# Residue-level determinants of a VH/VL interface with a CI repressor

The target is the CI repressor from Paracoccaceae.

Target sequence: MSYVAKIIAVFGGVRPMARTIGQPVSTVQSWKDRESIPDECKVEVLLCANRLGLGIVREDFFPTLPEDQQGAA

Starting design, the first reference: VH: EVQLVQSGAEVKKPGESLKISCKGSGYTFTSYDIGWVRQMPGKGLEWMGFIHIKLSVINYAPSFQGQVTISADKSISTAYLQWSSLKASDTAMYYCARKEGDDDYGGFDSWGQGTLVTVSS VL: DIQMTQSPSSLSASVGDRVTITCRASQSVDLALAWYQQKPGKAPKLLIYAASSLQSGVPSRFSGSGSGTDFTLTISSLQPEDFATYYCQQQEAIFLTFGQGTKVEIK

Every structure and every binding outcome below is computed; none has been measured at the bench. Residues are numbered sequentially along each chain.

## The VL CDR-L3 loop at position 94

The first variant carries VL I94D. Ile94 lies in CDR-L3 and packs against target Phe11 and Leu54, a nonpolar contact. The predicted grip on the target is greatly loosened, and the reference keeps Ile94. Asp94 has no well-defined placement in the model, so its contacts cannot be read. A likely reason is that a negative charge is poorly suited to nonpolar surroundings.

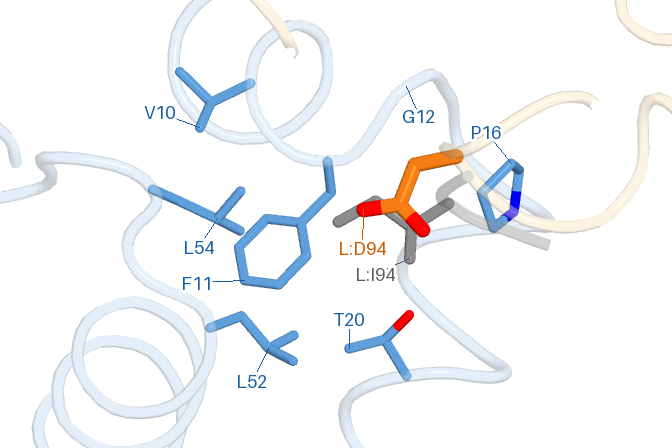
Close-up of VL I94D laid onto the earlier design's pose, with the old side chain in gray, the new one in orange and target residues Val10, Phe11, Gly12, Pro16, Thr20, Leu52 and Leu54 in blue. In every panel, a dashed line is a polar contact in that particular model; a bond that most other predictions lack is treated as absent in the text.

The second variant combines VH K54E + VL I94P. Lys54, in CDR-H2, packs on target Met1; Ile94 makes the contacts already described. As a result of the two mutations, predicted affinity is neither gained nor lost to any clear degree, and neither is carried forward. Glu54 now only grazes Met1, while Pro94 packs on Leu52. Elsewhere, VH Asp102 gains a salt bridge with target Lys32. Proline keeps position 94 nonpolar, which may help it to be tolerated, but the pair does not separate the two effects.

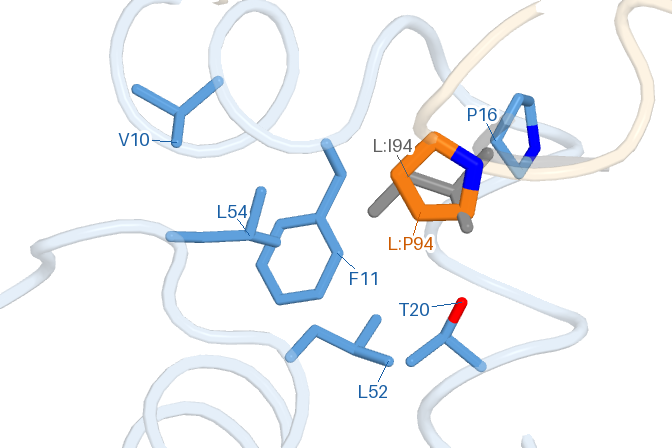
Close-up of VL I94P, with target residues Val10, Phe11, Pro16, Thr20, Leu52 and Leu54 drawn.

The next variant, VL I94A, shortens the same side chain, again starting from the Ile94 contacts with Phe11 and Leu54. With Ala94 in place, the target is predicted to be engaged about as well as by the reference, which is retained. The smaller residue makes only slight contact with Phe11, Pro16, Thr20 and Leu52. Alanine remains nonpolar, and this plausibly matters more here than the amount of surface it covers.

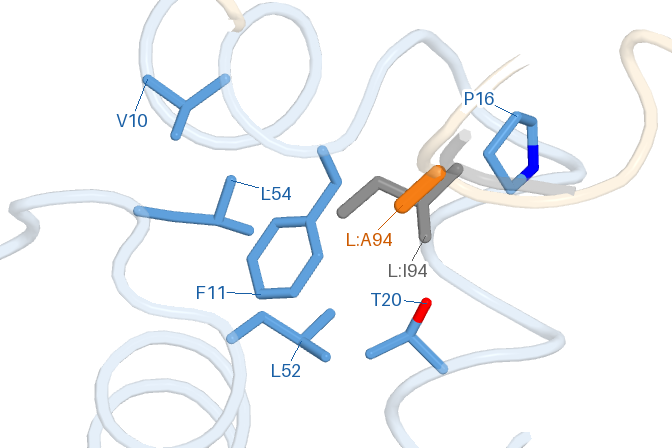
Close-up of VL I94A, with target residues Val10, Phe11, Pro16, Thr20, Leu52 and Leu54 drawn.

## CDR-H2 and the arginine-facing loops

VH L55I exchanges one nonpolar CDR-H2 residue for another of equal size but different branching. In the reference, Leu55 packs on target Met1 and Ala5. Against the target, the variant is predicted to perform worse than the reference, so Leu55 stays. The model gives Ile55 no dependable position. Since size and polarity hardly change, the shape of the side chain is the likelier cause.

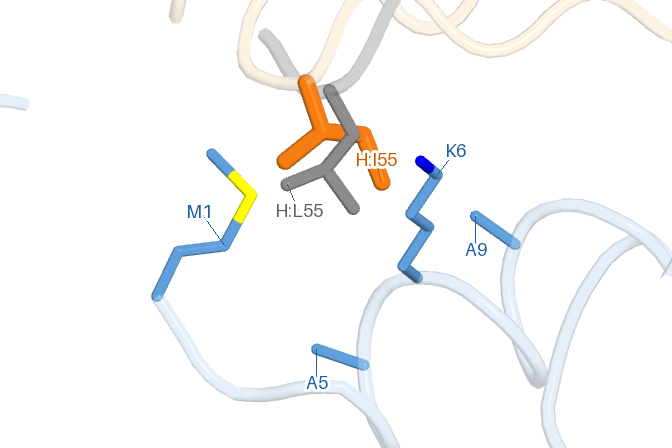
Close-up of VH L55I, with target residues Met1, Ala5, Lys6 and Ala9 drawn.

The binder is next altered by VH Y105F + VL S28V. Tyr105, in CDR-H3, both hydrogen-bonds to and packs on target Arg15. Ser28, in CDR-L1, offers a hydrogen bond from its own backbone to Arg19. The predicted grip is kept much as it was, and the reference does not change. Phe105 retains the packing on Arg15 without the hydrogen bond, and Val28 retains the backbone hydrogen bond. The latter is understandable, because that bond does not depend on the side chain. The two effects remain unseparated.

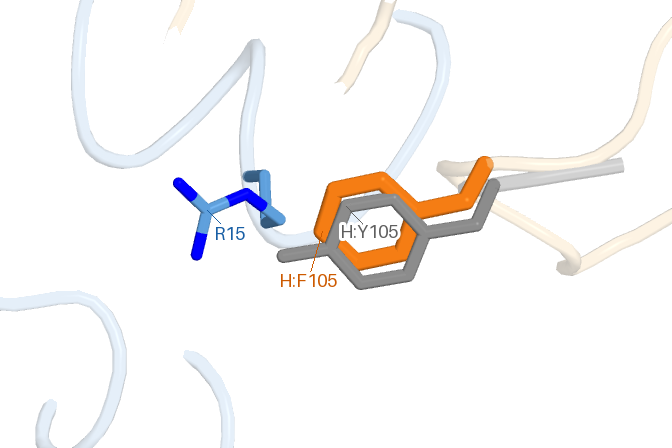
Close-up of VH Y105F, with target residue Arg15 drawn.

VL E92N affects CDR-L3, where Glu92 forms a salt bridge with target Arg15 and packs on Arg19. As a result of the mutation, predicted affinity toward the target is lost, and Glu92 is retained. Asparagine is polar but uncharged, so it cannot replace the salt bridge. Its placement is not resolved with any confidence, however, and the contacts alone do not establish why the variant falls behind.

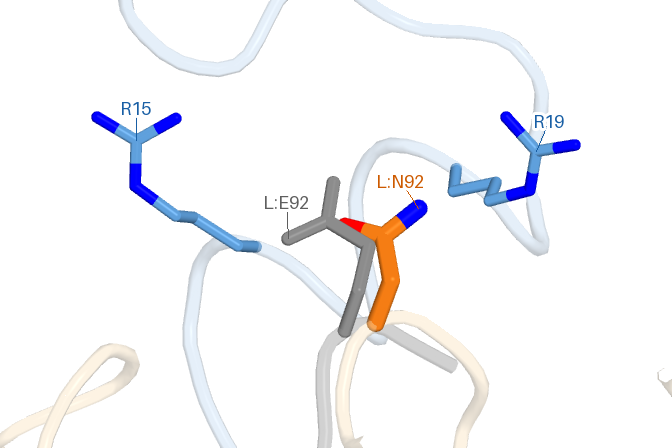
Close-up of VL E92N, with target residues Arg15 and Arg19 drawn.

VH N59F returns to CDR-H2. The Asn59 side chain hydrogen-bonds to the backbone of target Val10. With Phe59 in place, the target is predicted to be engaged far worse than by the reference, which keeps Asn59. No reliable arrangement of the new side chain emerges. Phenylalanine is much larger than asparagine, and its bulk may be difficult to accommodate at this position.

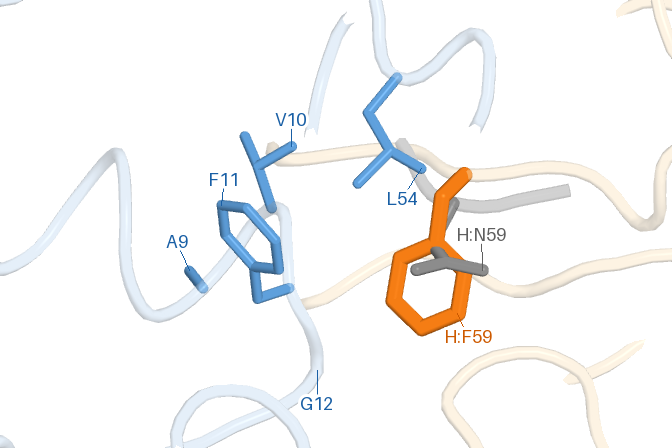
Close-up of VH N59F, with target residues Ala9, Val10, Phe11, Gly12 and Leu54 drawn.

Two positions earlier in the same loop, VH V57L enlarges a residue that packs on target Lys6, Ala9 and Val10. Against the target, this variant is predicted to perform far worse than the reference, and Val57 remains. Leu57 cannot be placed with confidence. Both residues are nonpolar, so the added size is the more plausible difficulty.

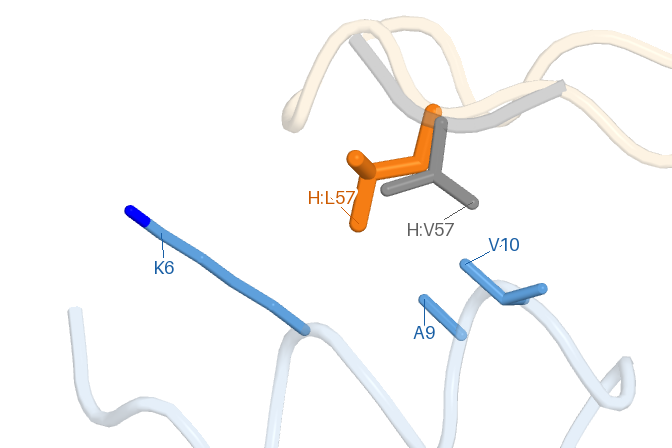
Close-up of VH V57L, with target residues Lys6, Ala9 and Val10 drawn.

VL D30E lengthens an acidic side chain in CDR-L1. Asp30 packs on target Arg15 and forms a salt bridge with it. The predicted grip on the target is kept about as it was, and the mutation is not carried forward. Glu30 makes the same two kinds of contact with Arg15. Preservation of the negative charge opposite a positive residue probably accounts for the similar outcome.

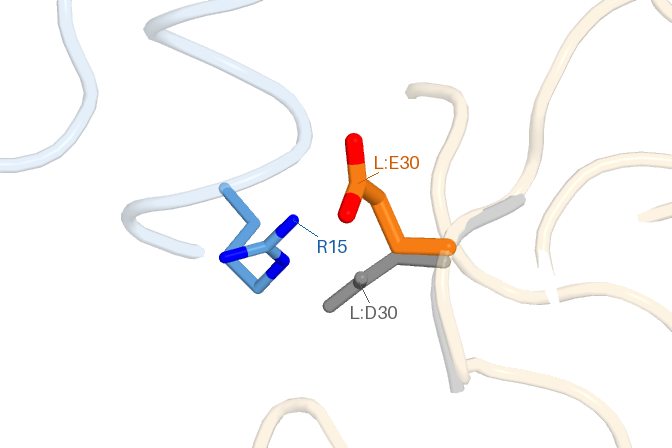
Close-up of VL D30E, with target residue Arg15 drawn.

## CDR-L3 revisited, with the edge of CDR-H2

VL I94V makes a small reduction at position 94, where Ile94 still packs on Phe11 and Leu54. As a result, affinity toward the target is predicted to be gained, and Val94 enters the reference. The new side chain packs on Phe11, Pro16, Leu52 and Leu54, a broader set of contacts than before. A compact nonpolar residue therefore appears to suit this part of the target.

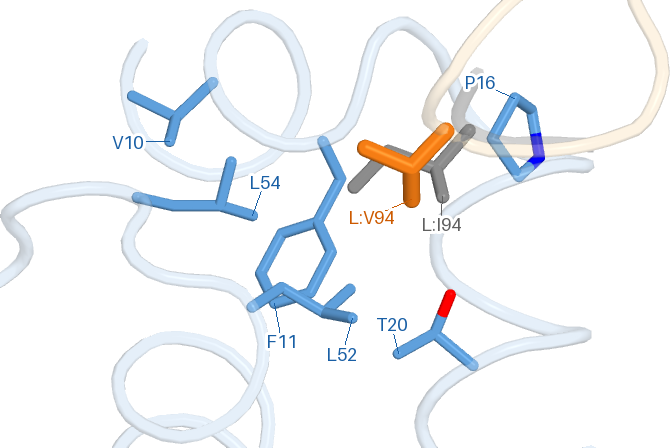
Close-up of VL I94V, with target residues Val10, Phe11, Pro16, Thr20, Leu52 and Leu54 drawn.

The following variant joins VH N59G + VL E92S. The Asn59 side chain hydrogen-bonds to the Val10 backbone, while Glu92 packs on Arg15 and Arg19 and forms a salt bridge with Arg15. With both mutations in place, the target is predicted to be engaged better than by the reference, and both are carried forward. Gly59 makes no lasting contact with the target, whereas Ser92 hydrogen-bonds to Arg19. VH Phe50 loses its packing on Gly12, and VL Asp30 its packing on Arg15. The contacts do not explain the gain, and neither mutation can be credited separately.

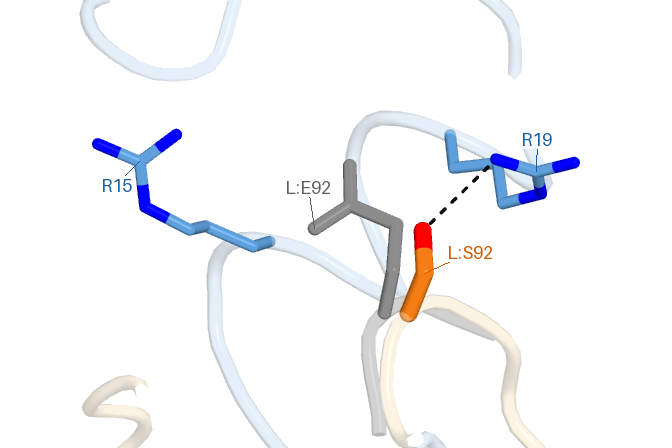
Close-up of VL E92S, with target residues Arg15 and Arg19 drawn.

VH D33T changes a CDR-H1 residue that has no steady contact with the target. Against the target, the variant is predicted to perform roughly on par with the reference, which keeps Asp33. Thr33 makes no steady contact either, but the surroundings shift. Leu55 gains packing on Lys6, and VH Asp103 and Asp104 gain salt bridges with Arg15. In exchange, VL Gln27 and the Ser28 backbone lose their hydrogen bonds to Arg19, and Val94 loses its packing on Leu52. These gains and losses may offset one another.

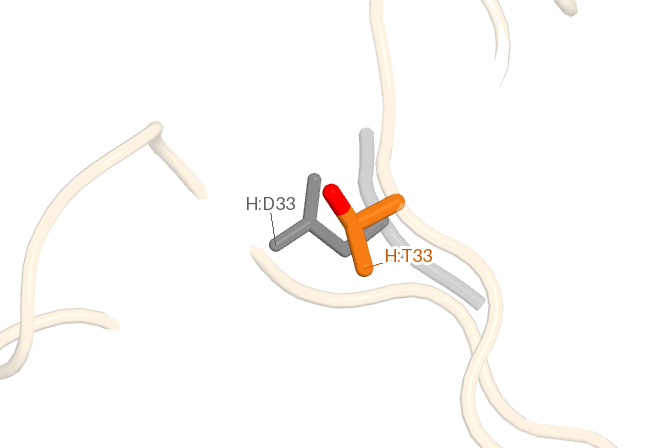
Close-up of VH D33T, where no target residue is close enough to be drawn.

VH F50V + VH V57P alters two CDR-H2 residues at once. Phe50 now makes only slight contact with target Ala9, while Val57 packs on Lys6, Ala9 and Val10. The predicted grip on the target is greatly loosened, and neither mutation is kept. Neither new side chain has a trustworthy placement. The altered shape at position 57 may disturb its packing, but the loss cannot be divided between the two positions.

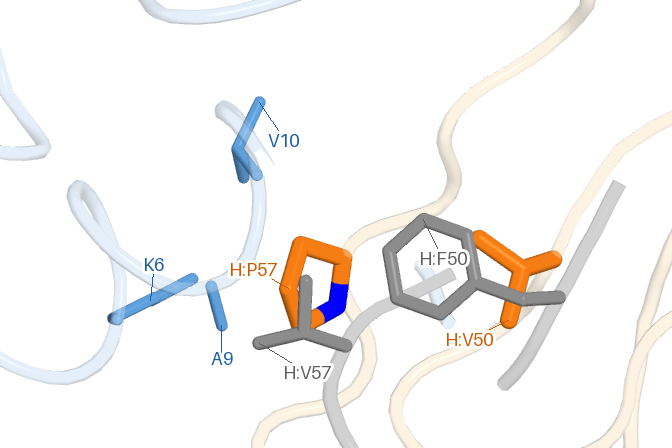
Close-up of VH F50V and VH V57P, with target residues Lys6, Ala9 and Val10 drawn.

VL A93W introduces a large aromatic residue into CDR-L3, where Ala93 lightly touches target Pro16 and Arg19. Predicted affinity is neither clearly gained nor clearly lost, and Ala93 stays. Trp93 packs on Thr20, and neighboring Val94 gains both packing on Thr20 and a hydrogen bond to it from its own backbone. Val94 gives up Leu52, however, and Gln27 loses its hydrogen bond to Arg19. The added contacts may simply be balanced by those lost.

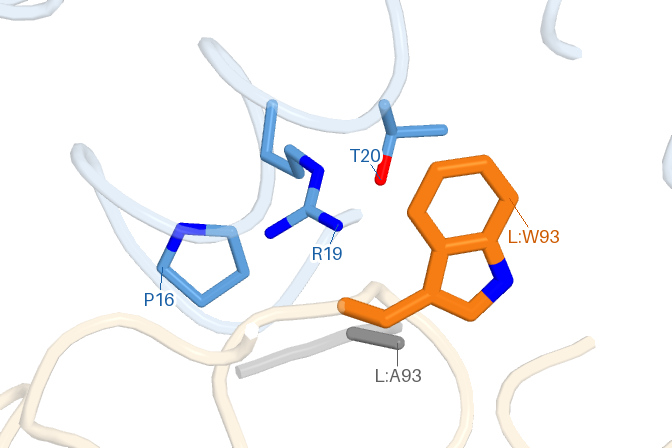
Close-up of VL A93W, with target residues Pro16, Arg19 and Thr20 drawn.

VL S92G removes the side chain that hydrogen-bonds to target Arg19. With Gly92 in place, the target is predicted to be engaged about as well as by the reference, in which Ser92 remains. Gly92 only brushes Pro16 and Arg19, while VH Asp104 gains packing on Gly13. The hydrogen bond from position 92 thus seems to contribute little on its own, or its loss is compensated elsewhere.

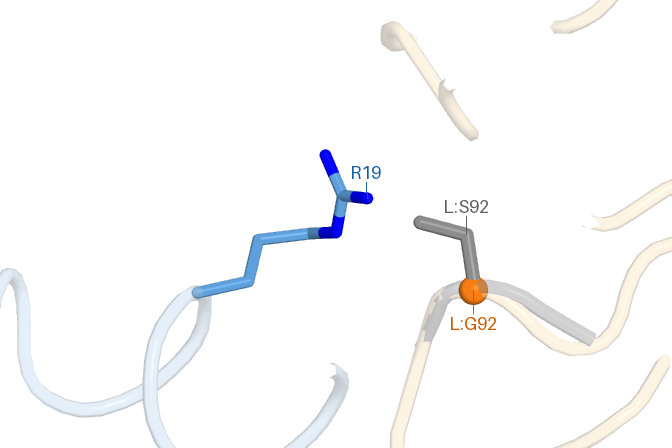
Close-up of VL S92G, with target residue Arg19 drawn.

## The CDR-H2 core and the CDR-L1 contact

VH L55A truncates the residue that packs on Met1 and Ala5. Against the target, the variant is predicted to perform far worse than the reference, and Leu55 is retained. Ala55 still packs on Met1 but no longer on Ala5. Lys54 gains packing on Met1 and Asp104 on Gly13, evidently without making up the deficit. The lost nonpolar bulk is the probable cause.

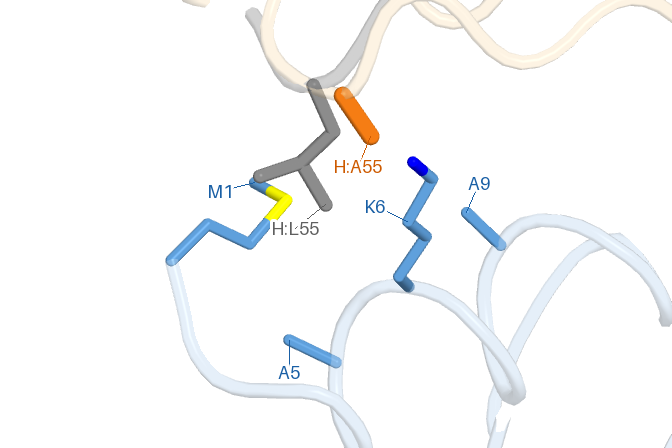
Close-up of VH L55A, with target residues Met1, Ala5, Lys6 and Ala9 drawn.

VH F50I replaces an aromatic CDR-H2 residue that makes only slight contact with Ala9. The predicted grip on the target is greatly loosened by this single mutation, and Phe50 stays in the reference. Ile50 has no steady target contact. So small a change in direct contact does not explain so large a loss; a supporting role for the aromatic ring within the binder is possible but not shown.

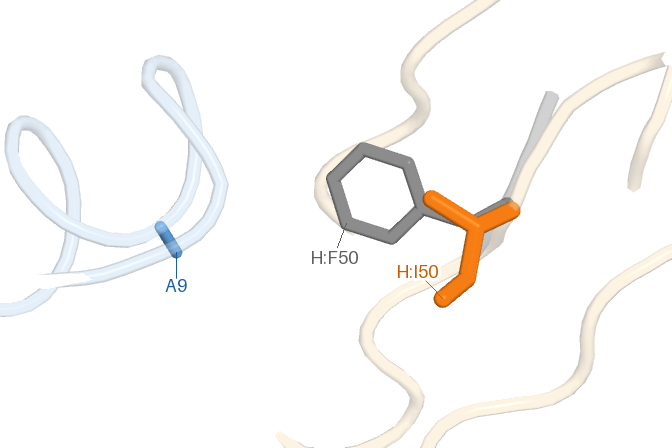
Close-up of VH F50I, with target residue Ala9 drawn.

VL A32L enlarges a CDR-L1 residue that makes no steady contact with the target. As a result, affinity toward the target is predicted to be gained, and Leu32 is carried forward. The longer nonpolar side chain now packs on Arg15, probably against the hydrocarbon part of that residue, and so adds a contact that alanine is too short to make.

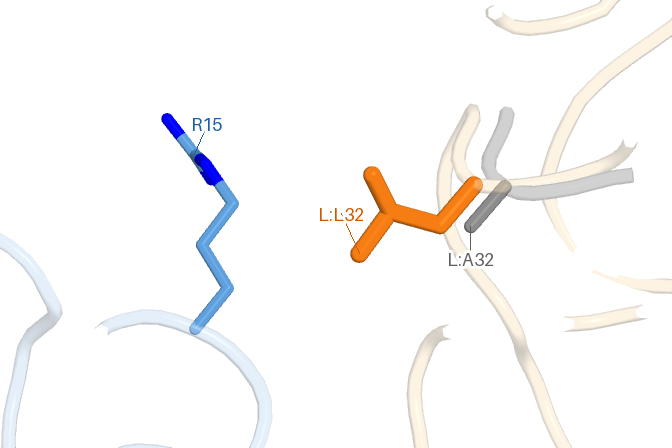
Close-up of VL A32L, with target residue Arg15 drawn.

## The final interface and its requirements

The last reference is the overall best. It combines VL I94V, VH N59G, VL E92S and VL A32L, and is predicted to bind far better than the starting design.

Final design: VH: EVQLVQSGAEVKKPGESLKISCKGSGYTFTSYDIGWVRQMPGKGLEWMGFIHIKLSVIGYAPSFQGQVTISADKSISTAYLQWSSLKASDTAMYYCARKEGDDDYGGFDSWGQGTLVTVSS VL: DIQMTQSPSSLSASVGDRVTITCRASQSVDLLLAWYQQKPGKAPKLLIYAASSLQSGVPSRFSGSGSGTDFTLTISSLQPEDFATYYCQQQSAVFLTFGQGTKVEIK

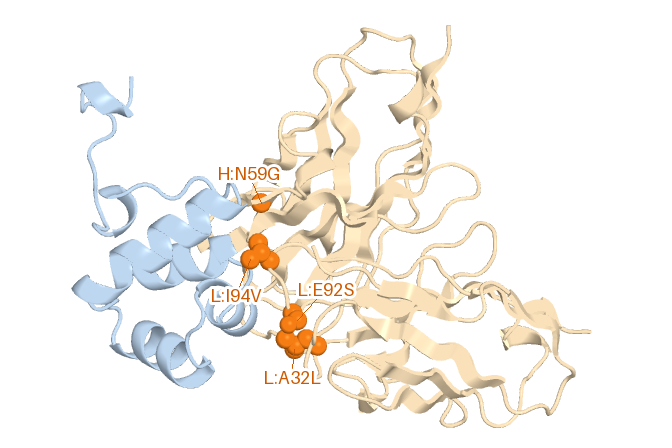
The whole final complex, with the target in pale blue, the binder in pale orange and the side chains that differ from the start as orange spheres.

The predictions favor a binder that meets two kinds of surface. Along target residues Met1, Ala5, Lys6, Ala9 and Val10, CDR-H2 needs closely fitted nonpolar side chains. Leucine is preferred at VH 55, where both isoleucine and alanine do worse, and valine at VH 57, where leucine is costly. Phenylalanine should be kept at VH 50, although its direct contacts do not show why. At VH 59, bulky phenylalanine is best avoided; glycine is acceptable in combination with VL E92S, but its own effect is unknown.

Around Phe11, Leu52 and Leu54, VL 94 should be nonpolar and compact. Valine is the best choice tested, alanine is tolerated, proline is tolerated alongside VH K54E, and aspartate is strongly disfavored. VL Phe95 also packs on Leu52 and Leu54 in the final model.

The positive residues Arg15, Arg19 and Lys32 call for acidic, polar or suitably placed nonpolar partners. In the final model, VH Asp102 pairs with Lys32, the Asp104 side chain hydrogen-bonds to the backbone of Val14 and Arg15, and Tyr105 hydrogen-bonds to and packs on Arg15. Leucine at VL 32 adds useful packing on Arg15. An acidic residue at VL 30 can be aspartate or glutamate with little predicted difference. VL 92 is less simple: asparagine is unfavorable in place of glutamate, yet serine belongs to an improved pair and glycine then performs similarly. A charge at that position is therefore not indispensable, and a new contact with an arginine does not by itself promise a gain.